A minibinder against a bacterial HigB family toxin

The target, a HigB family toxin from a type II toxin-antitoxin system: MHIISRKKLLEAAREHGGIDAPLDSWYRTAKSAQWKNLQEVRQTYSYADGVPVGERVFTVFNISGNSFRLVTEIYYDDQTILIRHVLTHAEYDKGGWKK

The starting design, a 91-residue minibinder: NDDEDGLSEEEFEMRFALHEIFFEAMDKAIAAFVEKGEKAPSPETVVRKFKAKATRKANSEAALRRAERLAGILLSILRRKKARVDAKRRQ

Co-folded model of the target and the binder:
């Protein structure tokens, strides 16, 4: 799928030690994937969560076990993934990203 | 298709700038669809403004092709989103 923007993943890896390899692995998997829905995403990322917020639906991935959350928007018809946030577990649970 | 691994720093920064213009246009348009209803700019109007801004930013033929690809994606997303928002108003 088309990933917009890998730079957000690279910035997160510079900010948080130890997540460059897991984020790169996610990036390469998602880039080569042709997911048609959340069910297909969950065949690879069984804990991926679909989170509706207003008129948007976010798809959230666990990165580096349970330590980080990668918040995305997936437009399956366009085969496009938007990178929104890379958050610590604590930042994600506070819910500030939903604003 | 366009792998970012082989890009120069200038090319990588240009893609990022185009992606930020894309995000800004999308977020503003969706907010307007929800807030303004029929008074919001159409998906076609939003994309036309995006293309103008992205074309002014673009510094190469590759950047222009990227902007056109992003414009197509943006139009498709906004048309579906507007249809979804409009349908909810009828409920």
């Amino acid at each position: 799928m088309h990933i917009i923007s890998r730079k957000k993943l690279l910035e997160a890896a510079r900010e948080h030690g130890g997540i460059d390899a897991p984020l790169d692995s996610w990036y390469r998997t998602a880039k080569s994937a042709q997911w048609k829905n959340l069910q297909e995403v969950r065949q690879t990322y069984s804990y991926a969560d679909g989170v509706p917020v207003g008129e948007r639906v976010f798809t959230v991935f666990n990165i580096s076990g349970n330590s980080f959350r990668l918040v995305t928007e997936i437009y399956y018809d366009d085969q496009t993934i938007l990178i929104r946030h890379v958050l610590t577990h604590a930042e994600y649970d506070k819910g500030g990203w939903k604003k | 298709n366009d792998d970012e691994d082989g890009l120069s720093e200038e090319e990588f920064e240009m893609r990022f700038a185009l992606h930020e213009i894309f995000f800004e246009a999308m977020d503003k348009a969706i907010a307007a669809f929800v807030e303004k209803g029929e008074k919001a700019p159409s998906p076609e109007t939003v994309v036309r403004k995006f293309k103008a801004k992205a074309t002014r930013k673009a510094n190469s033929e590759a950047a222009l092709r990227r902007a056109e690809r992003l414009a197509g994606i943006l139009l498709s997303i906004l048309r579906r989103k507007k249809a979804r928002v409009d349908a909810k108003r009828r409920q």

The site includes a basic stretch of the target (Arg6, Lys7, Lys8), strands bearing Ile4, Tyr75 and Leu82 alongside Arg56 and Arg84, and the acidic Glu55, Asp77 and Asp78. The binder meets it with its N-terminal loop and helices 1 and 3. All structures and binding outcomes here are computed, not measured. Each variant mutates the working design, meaning the best binder so far.

1. D5R/E20G/R84L. Binder Asp5 and Glu20 form salt bridges with target Arg6 and Lys8, while binder Arg84 has no steady partner. My guess from the prediction is that these mutations greatly weaken binding. No reliable pose emerges. Arginine may repel the basic stretch, and glycine may loosen helix 1.

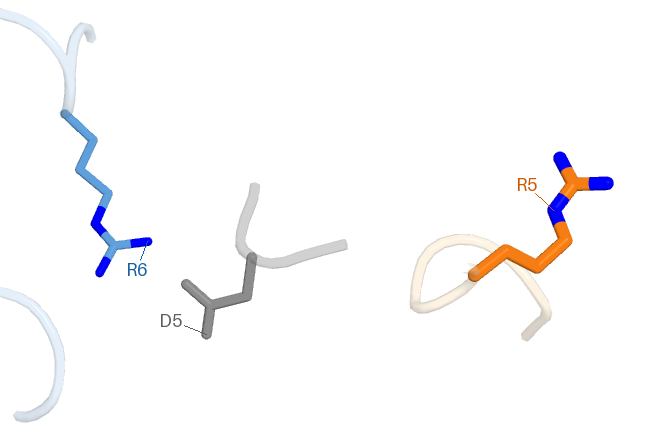
D5R near target Arg6, overlaid on the earlier pose, with the old side chain gray, the new one orange and target residues blue. These views use one predicted model apiece and draw its polar contacts as dashes; only those that persist from model to model count as bonds in the text.

2. H19T/I73Y/K81R. Binder His19 rests on target Ile4 and Ser5, Ile73 grazes target Thr80, and Lys81 hydrogen-bonds to the target's Glu55 backbone. This binder is predicted to underperform the working design badly. Its placement is uncertain, though threonine may cover too little surface or tyrosine may crowd the interface.

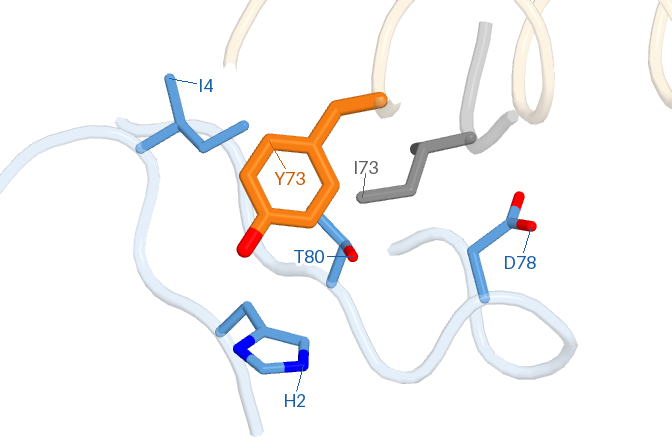
I73Y beside target His2, Ile4, Asp78 and Thr80.

3. I73V/K81H/R84E. Binder Ile73 only brushes the target, Lys81 reaches the target's Glu55 backbone, and Arg84 is unpaired. Placed in the working design, these mutations favorably shift predicted binding, and they carry forward. Val73 sits against target Thr80, His81 stacks against and hydrogen-bonds to target Tyr75, and Glu84 stays unpaired. Histidine's polar ring plausibly suits tyrosine, but its share of the gain is not isolated.

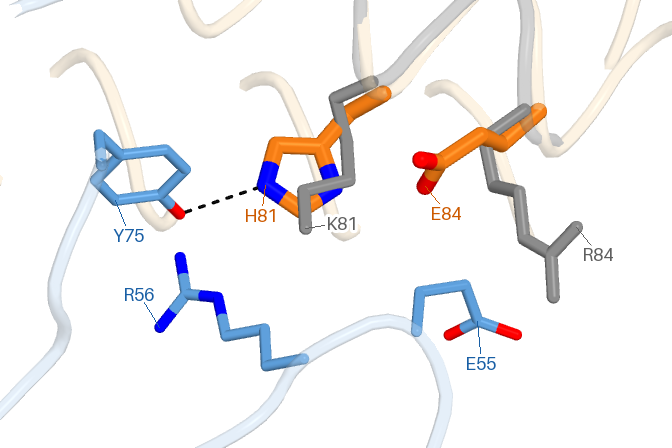
K81H/R84E with target Glu55, Arg56 and Tyr75.

4. F23P/D27N. Binder Phe23 covers target Ile4, Lys8, Leu82 and Arg84, and Asp27 pairs with target Arg56 and Arg84. Per the model, the mutations probably impair recognition severely. No dependable complex forms. Proline likely disrupts helix 1, and asparagine lacks the charge that complements two arginines.

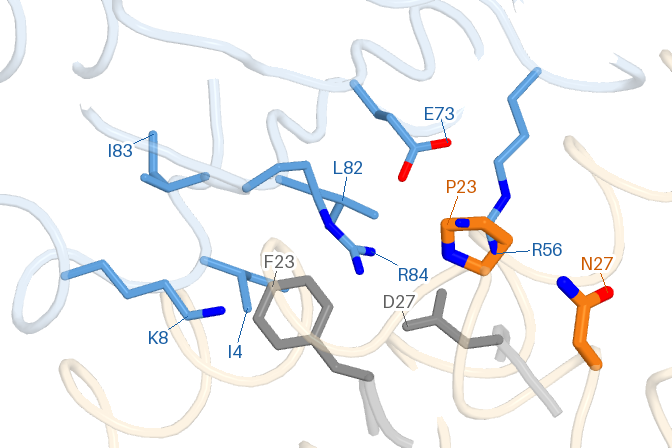
F23P/D27N overlaid on the earlier pose, near target Ile4, Arg56, Leu82 and Arg84.

5. M26R/D27W/S76K. Binder Met26 lies on target Leu82, Asp27 bridges the target's two arginines, and Ser76 hydrogen-bonds to target Asp78. Predicted binding worsens sharply, and the pose is unresolved. Removing an acid while adding arginine next door probably turns attraction to this basic patch into repulsion.

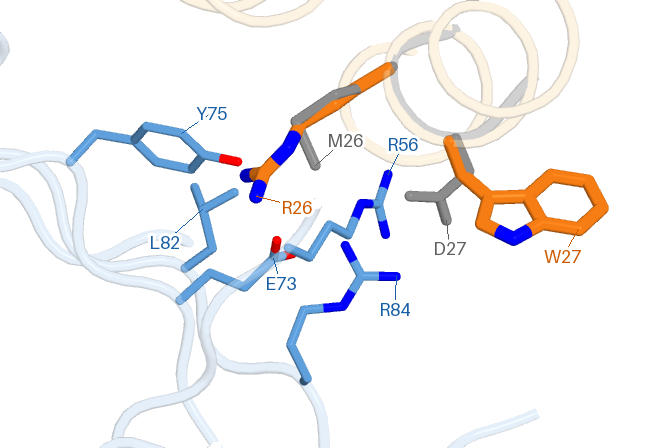
M26R/D27W overlaid on the earlier pose, near target Arg56, Leu82 and Arg84.

6. D2E/F16H/D27Q. Binder Asp2 skims the target, Phe16 leans on target Lys7, and Asp27 holds its two salt bridges. I expect from the prediction that binding weakens greatly. Glu2 has no steady partner and His16 still meets Lys7, but Gln27 makes only a hydrogen bond to target Arg56. Binder Glu20 also loses target Lys8, so weaker charge pairing is a likely cause.

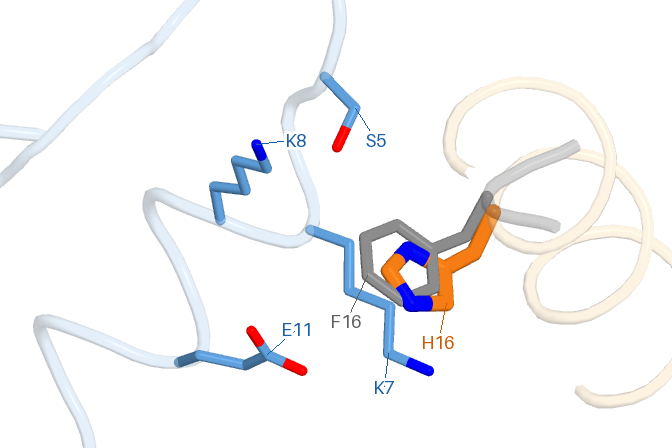
F16H beside target Ser5, Lys7, Lys8 and Glu11.

7. D2E/D27E/V34I. Binder Asp2 is peripheral, Asp27 pairs with the target's arginines, and Val34 touches target Glu55. This binder is predicted to underperform the working design. Glu2 is unengaged and Ile34 keeps its contact. Glu27 retains both salt bridges but lies near the like charge of target Glu73, and binder salt bridges to target Lys7 and Lys8 disappear. Side-chain length may matter at position 27 as well as charge.

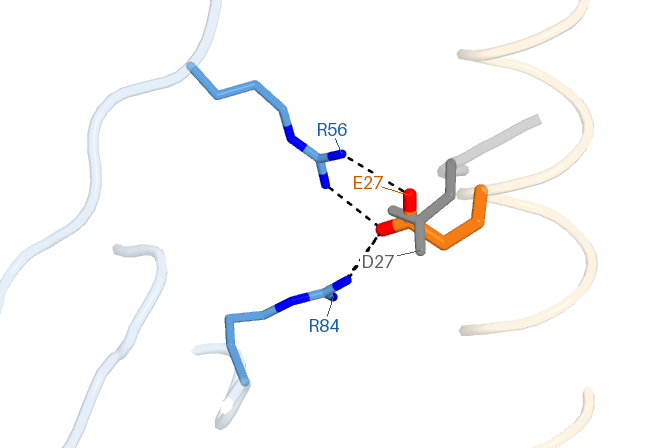
D27E with target Arg56 and Arg84.

8. E4D/D5N/D27V. Binder Glu4 lies against target Arg6, Asp5 pairs with target Arg6 and Arg28, and Asp27 with target Arg56 and Arg84. These mutations shift predicted binding very unfavorably. The model cannot settle on a pose, perhaps because two acids facing arginines vanish together.

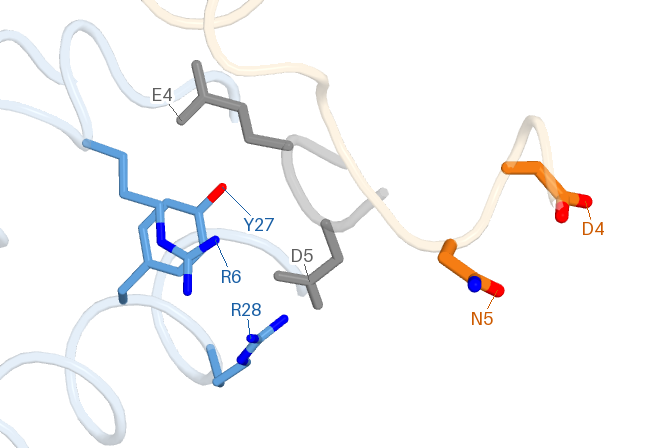
E4D/D5N overlaid on the earlier pose, near target Arg6, Tyr27 and Arg28.

9. D3Q/S76H. Binder Asp3 forms a salt bridge with target Lys31, and Ser76 hydrogen-bonds to target Asp78. Per the model, recognition probably suffers. His76 keeps the hydrogen bond and adds packing, but Gln3 scarcely reaches Lys31, and binder Asp5 loses both salt bridges. A looser N-terminal loop may be responsible.

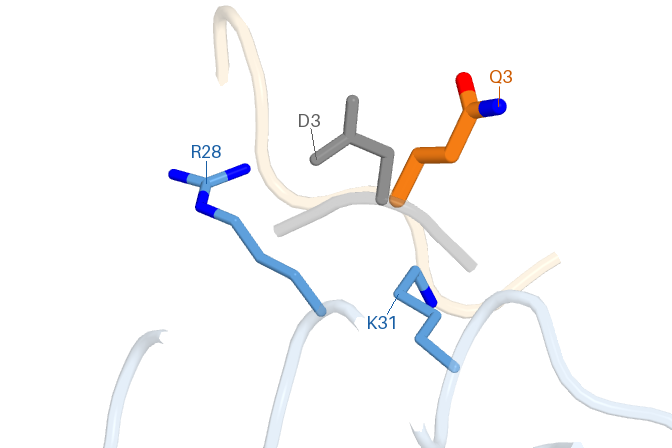
D3Q near target Arg28 and Lys31.

10. E9P/F23L/V73I. Binder Glu9 has no steady partner, Phe23 spans target Ile4, Lys8, Leu82 and Arg84, and Val73 touches target Thr80. Predicted binding improves, and this becomes the working design. Pro9 makes no lasting contact, the restored Ile73 stays on Thr80, and Leu23 touches just Ile4 and Leu82. Binder Glu4 gains bonds to target Arg6 and Tyr27, while Asp5 loses Arg6. Leucine may fit the hydrophobic patch more neatly, or proline may steady the start of helix 1.

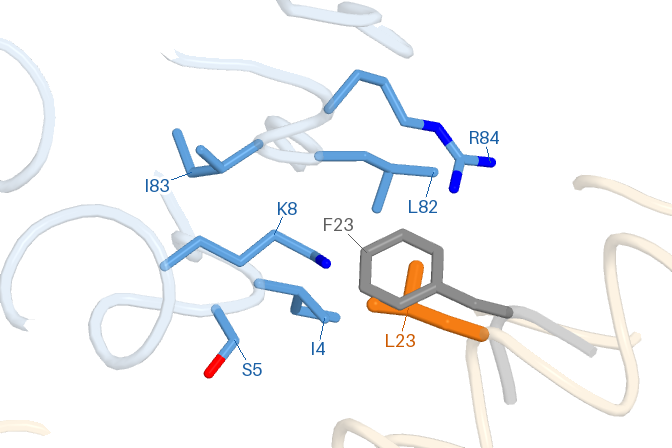
F23L among target Ile4, Lys8, Leu82 and Arg84.

11. F16E/K36L. Binder Phe16 now lies across target Arg6, Lys7 and Leu10, while Lys36 has no steady contact. My guess, following the model, is that binding weakens greatly. The pose shifts, and Glu16 hydrogen-bonds to target Ser5 and the Arg6 backbone but gives up Leu10. Leu36 stays unengaged. Despite its positive charge, this spot seems to prefer a large ring against its nonpolar atoms.

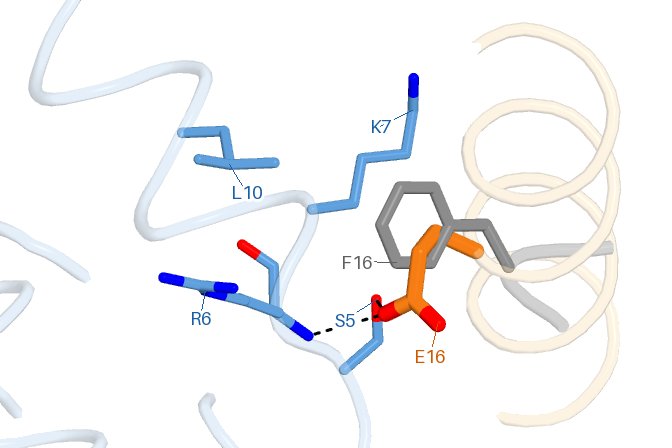
F16E with target Ser5, Arg6, Lys7 and Leu10.

12. F12L/R66Y. Binder Phe12 by now only grazes target Arg6, and Arg66 has no steady partner. This binder is predicted to outbind the working design and replaces it. Leu12 makes no lasting contact, whereas Tyr66 both packs against and hydrogen-bonds to target His2. That pairing plausibly outweighs binder Glu4's lost salt bridge to target Arg6, although neither mutation is tried alone.

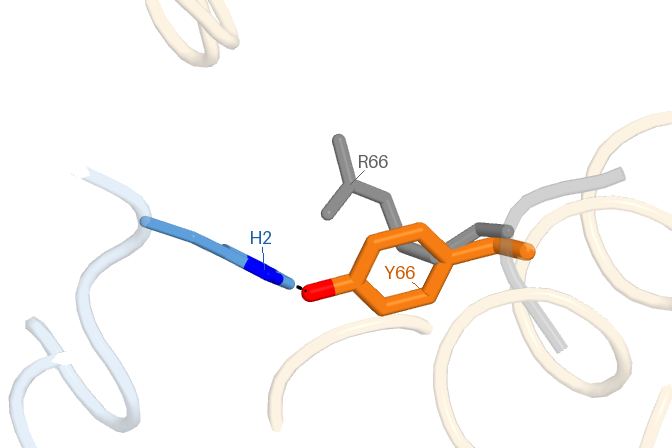
R66Y beside target His2.

13. L23V/M26F/I77E. Binder Leu23 touches target Ile4 and Leu82, Met26 also touches Leu82, and Ile77 rests on target Tyr75. In the working design, these mutations unfavorably shift predicted binding. Phe26 reaches both Tyr75 and Leu82, but Val23 loses Leu82, Glu77 sits near the like charge of target Asp78, and binder His81 leaves Tyr75. Poorer packing and repulsion could both contribute.

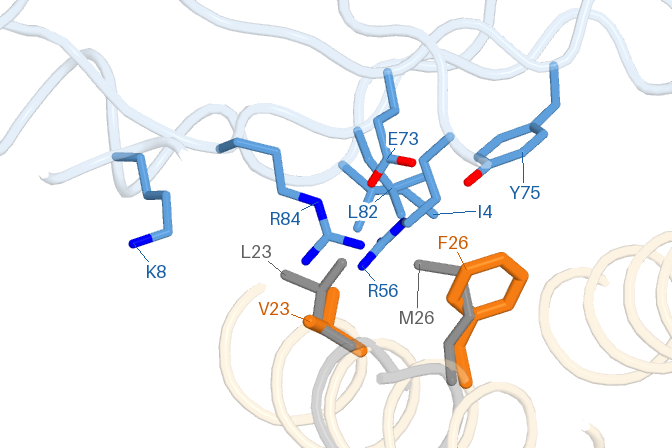
L23V/M26F near target Ile4, Tyr75, Leu82 and Arg84.

14. L23V/I77W/E84H. Binder Leu23 and Ile77 cover target Ile4, Leu82 and Tyr75, and Glu84 brushes target Glu55. Per the model, recognition is probably much impaired. Trp77 contacts Tyr75 and Leu82, and His84 hydrogen-bonds to Glu55, yet Val23 again falls short. Binder Ile73 and His81 lose their packing, suggesting that bulky tryptophan displaces its neighbors.

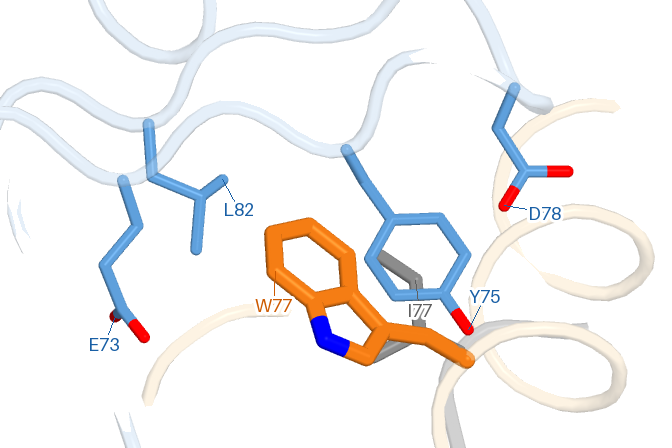
I77W among target Glu73, Tyr75, Asp78 and Leu82.

15. M26Q/H81N/K88N. Binder Met26 touches target Leu82, His81 engages target Tyr75, and Lys88 pairs with target Glu55. Predicted binding roughly holds, and the working design stays. Gln26 keeps Leu82 and hydrogen-bonds to target Tyr75 and Arg84, while Asn81 retains the bond to Tyr75. The added bonds may offset two lost salt bridges, from binder position 88 to Glu55 and from binder Asp27 to Arg84.

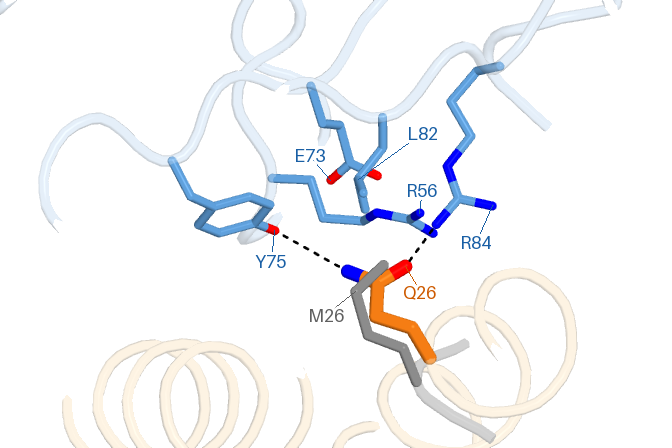
M26Q with target Tyr75, Leu82 and Arg84.

16. D5L/F16W/L70N. Binder Asp5 pairs with target Arg6 and Arg28, Phe16 covers target Arg6, Lys7 and Leu10, and Leu70 skims target His2 and Ile4. I expect from the prediction that binding is about unchanged, and the variant is not kept. Leu5 disengages, Trp16 holds Lys7 and Leu10, and Asn70 hydrogen-bonds to His2 as binder Tyr66 loses that bond. Binder Asp2 gains target His2 and Lys31, perhaps compensating for Asp5.

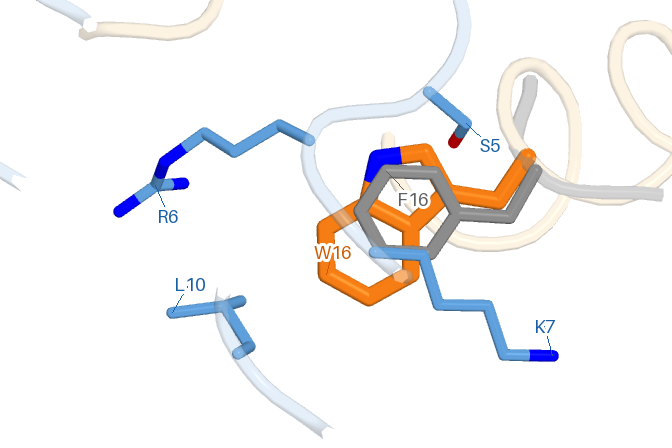
F16W with target Ser5, Arg6, Lys7 and Leu10.

The best design overall is variant 12, which differs from the start by E9P/F12L/F23L/R66Y/K81H/R84E. It has a confidently modelled interface and is predicted to bind far better than the start.

Its sequence: NDDEDGLSPEELEMRFALHEIFLEAMDKAIAAFVEKGEKAPSPETVVRKFKAKATRKANSEAALRYAERLAGILLSILRRHKAEVDAKRRQ

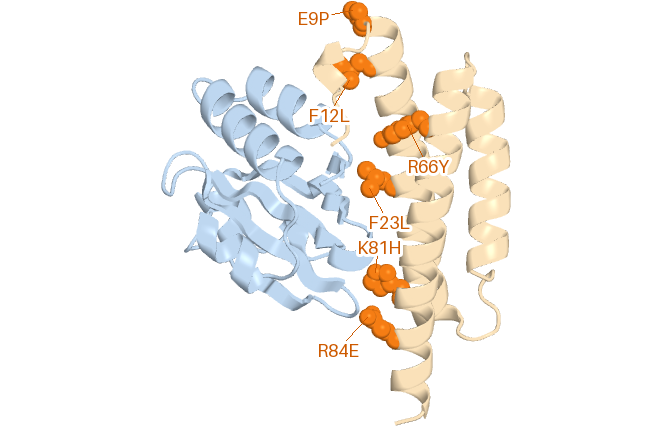
The final complex, with the target pale blue, the binder pale orange and side chains that differ from the start as orange spheres.

Because mutations always come in groups, each positional preference is an inference. On helix 1, the predictions favor a large aromatic at binder position 16 over target Lys7 and Leu10, and leucine at 23 against target Ile4 and Leu82. They favor aspartate at 27, facing target Arg56 and Arg84, since every variant replacing it fares worse. Position 26 accepts methionine or glutamine.

On helix 3, they favor tyrosine at binder position 66 beside target His2, isoleucine or valine at 73 on target Thr80, and, against target Tyr75, isoleucine at 77 and a hydrogen-bonding histidine or asparagine at 81. The binder's N-terminal loop does best staying acidic toward target Arg6, Arg28 and Lys31, though Asp5 itself appears replaceable.

The predictions argue against proline or glycine in the middle of helix 1, positive charge facing the target's arginines, an acid at binder position 16 or 77, valine at 23 and tryptophan at 77.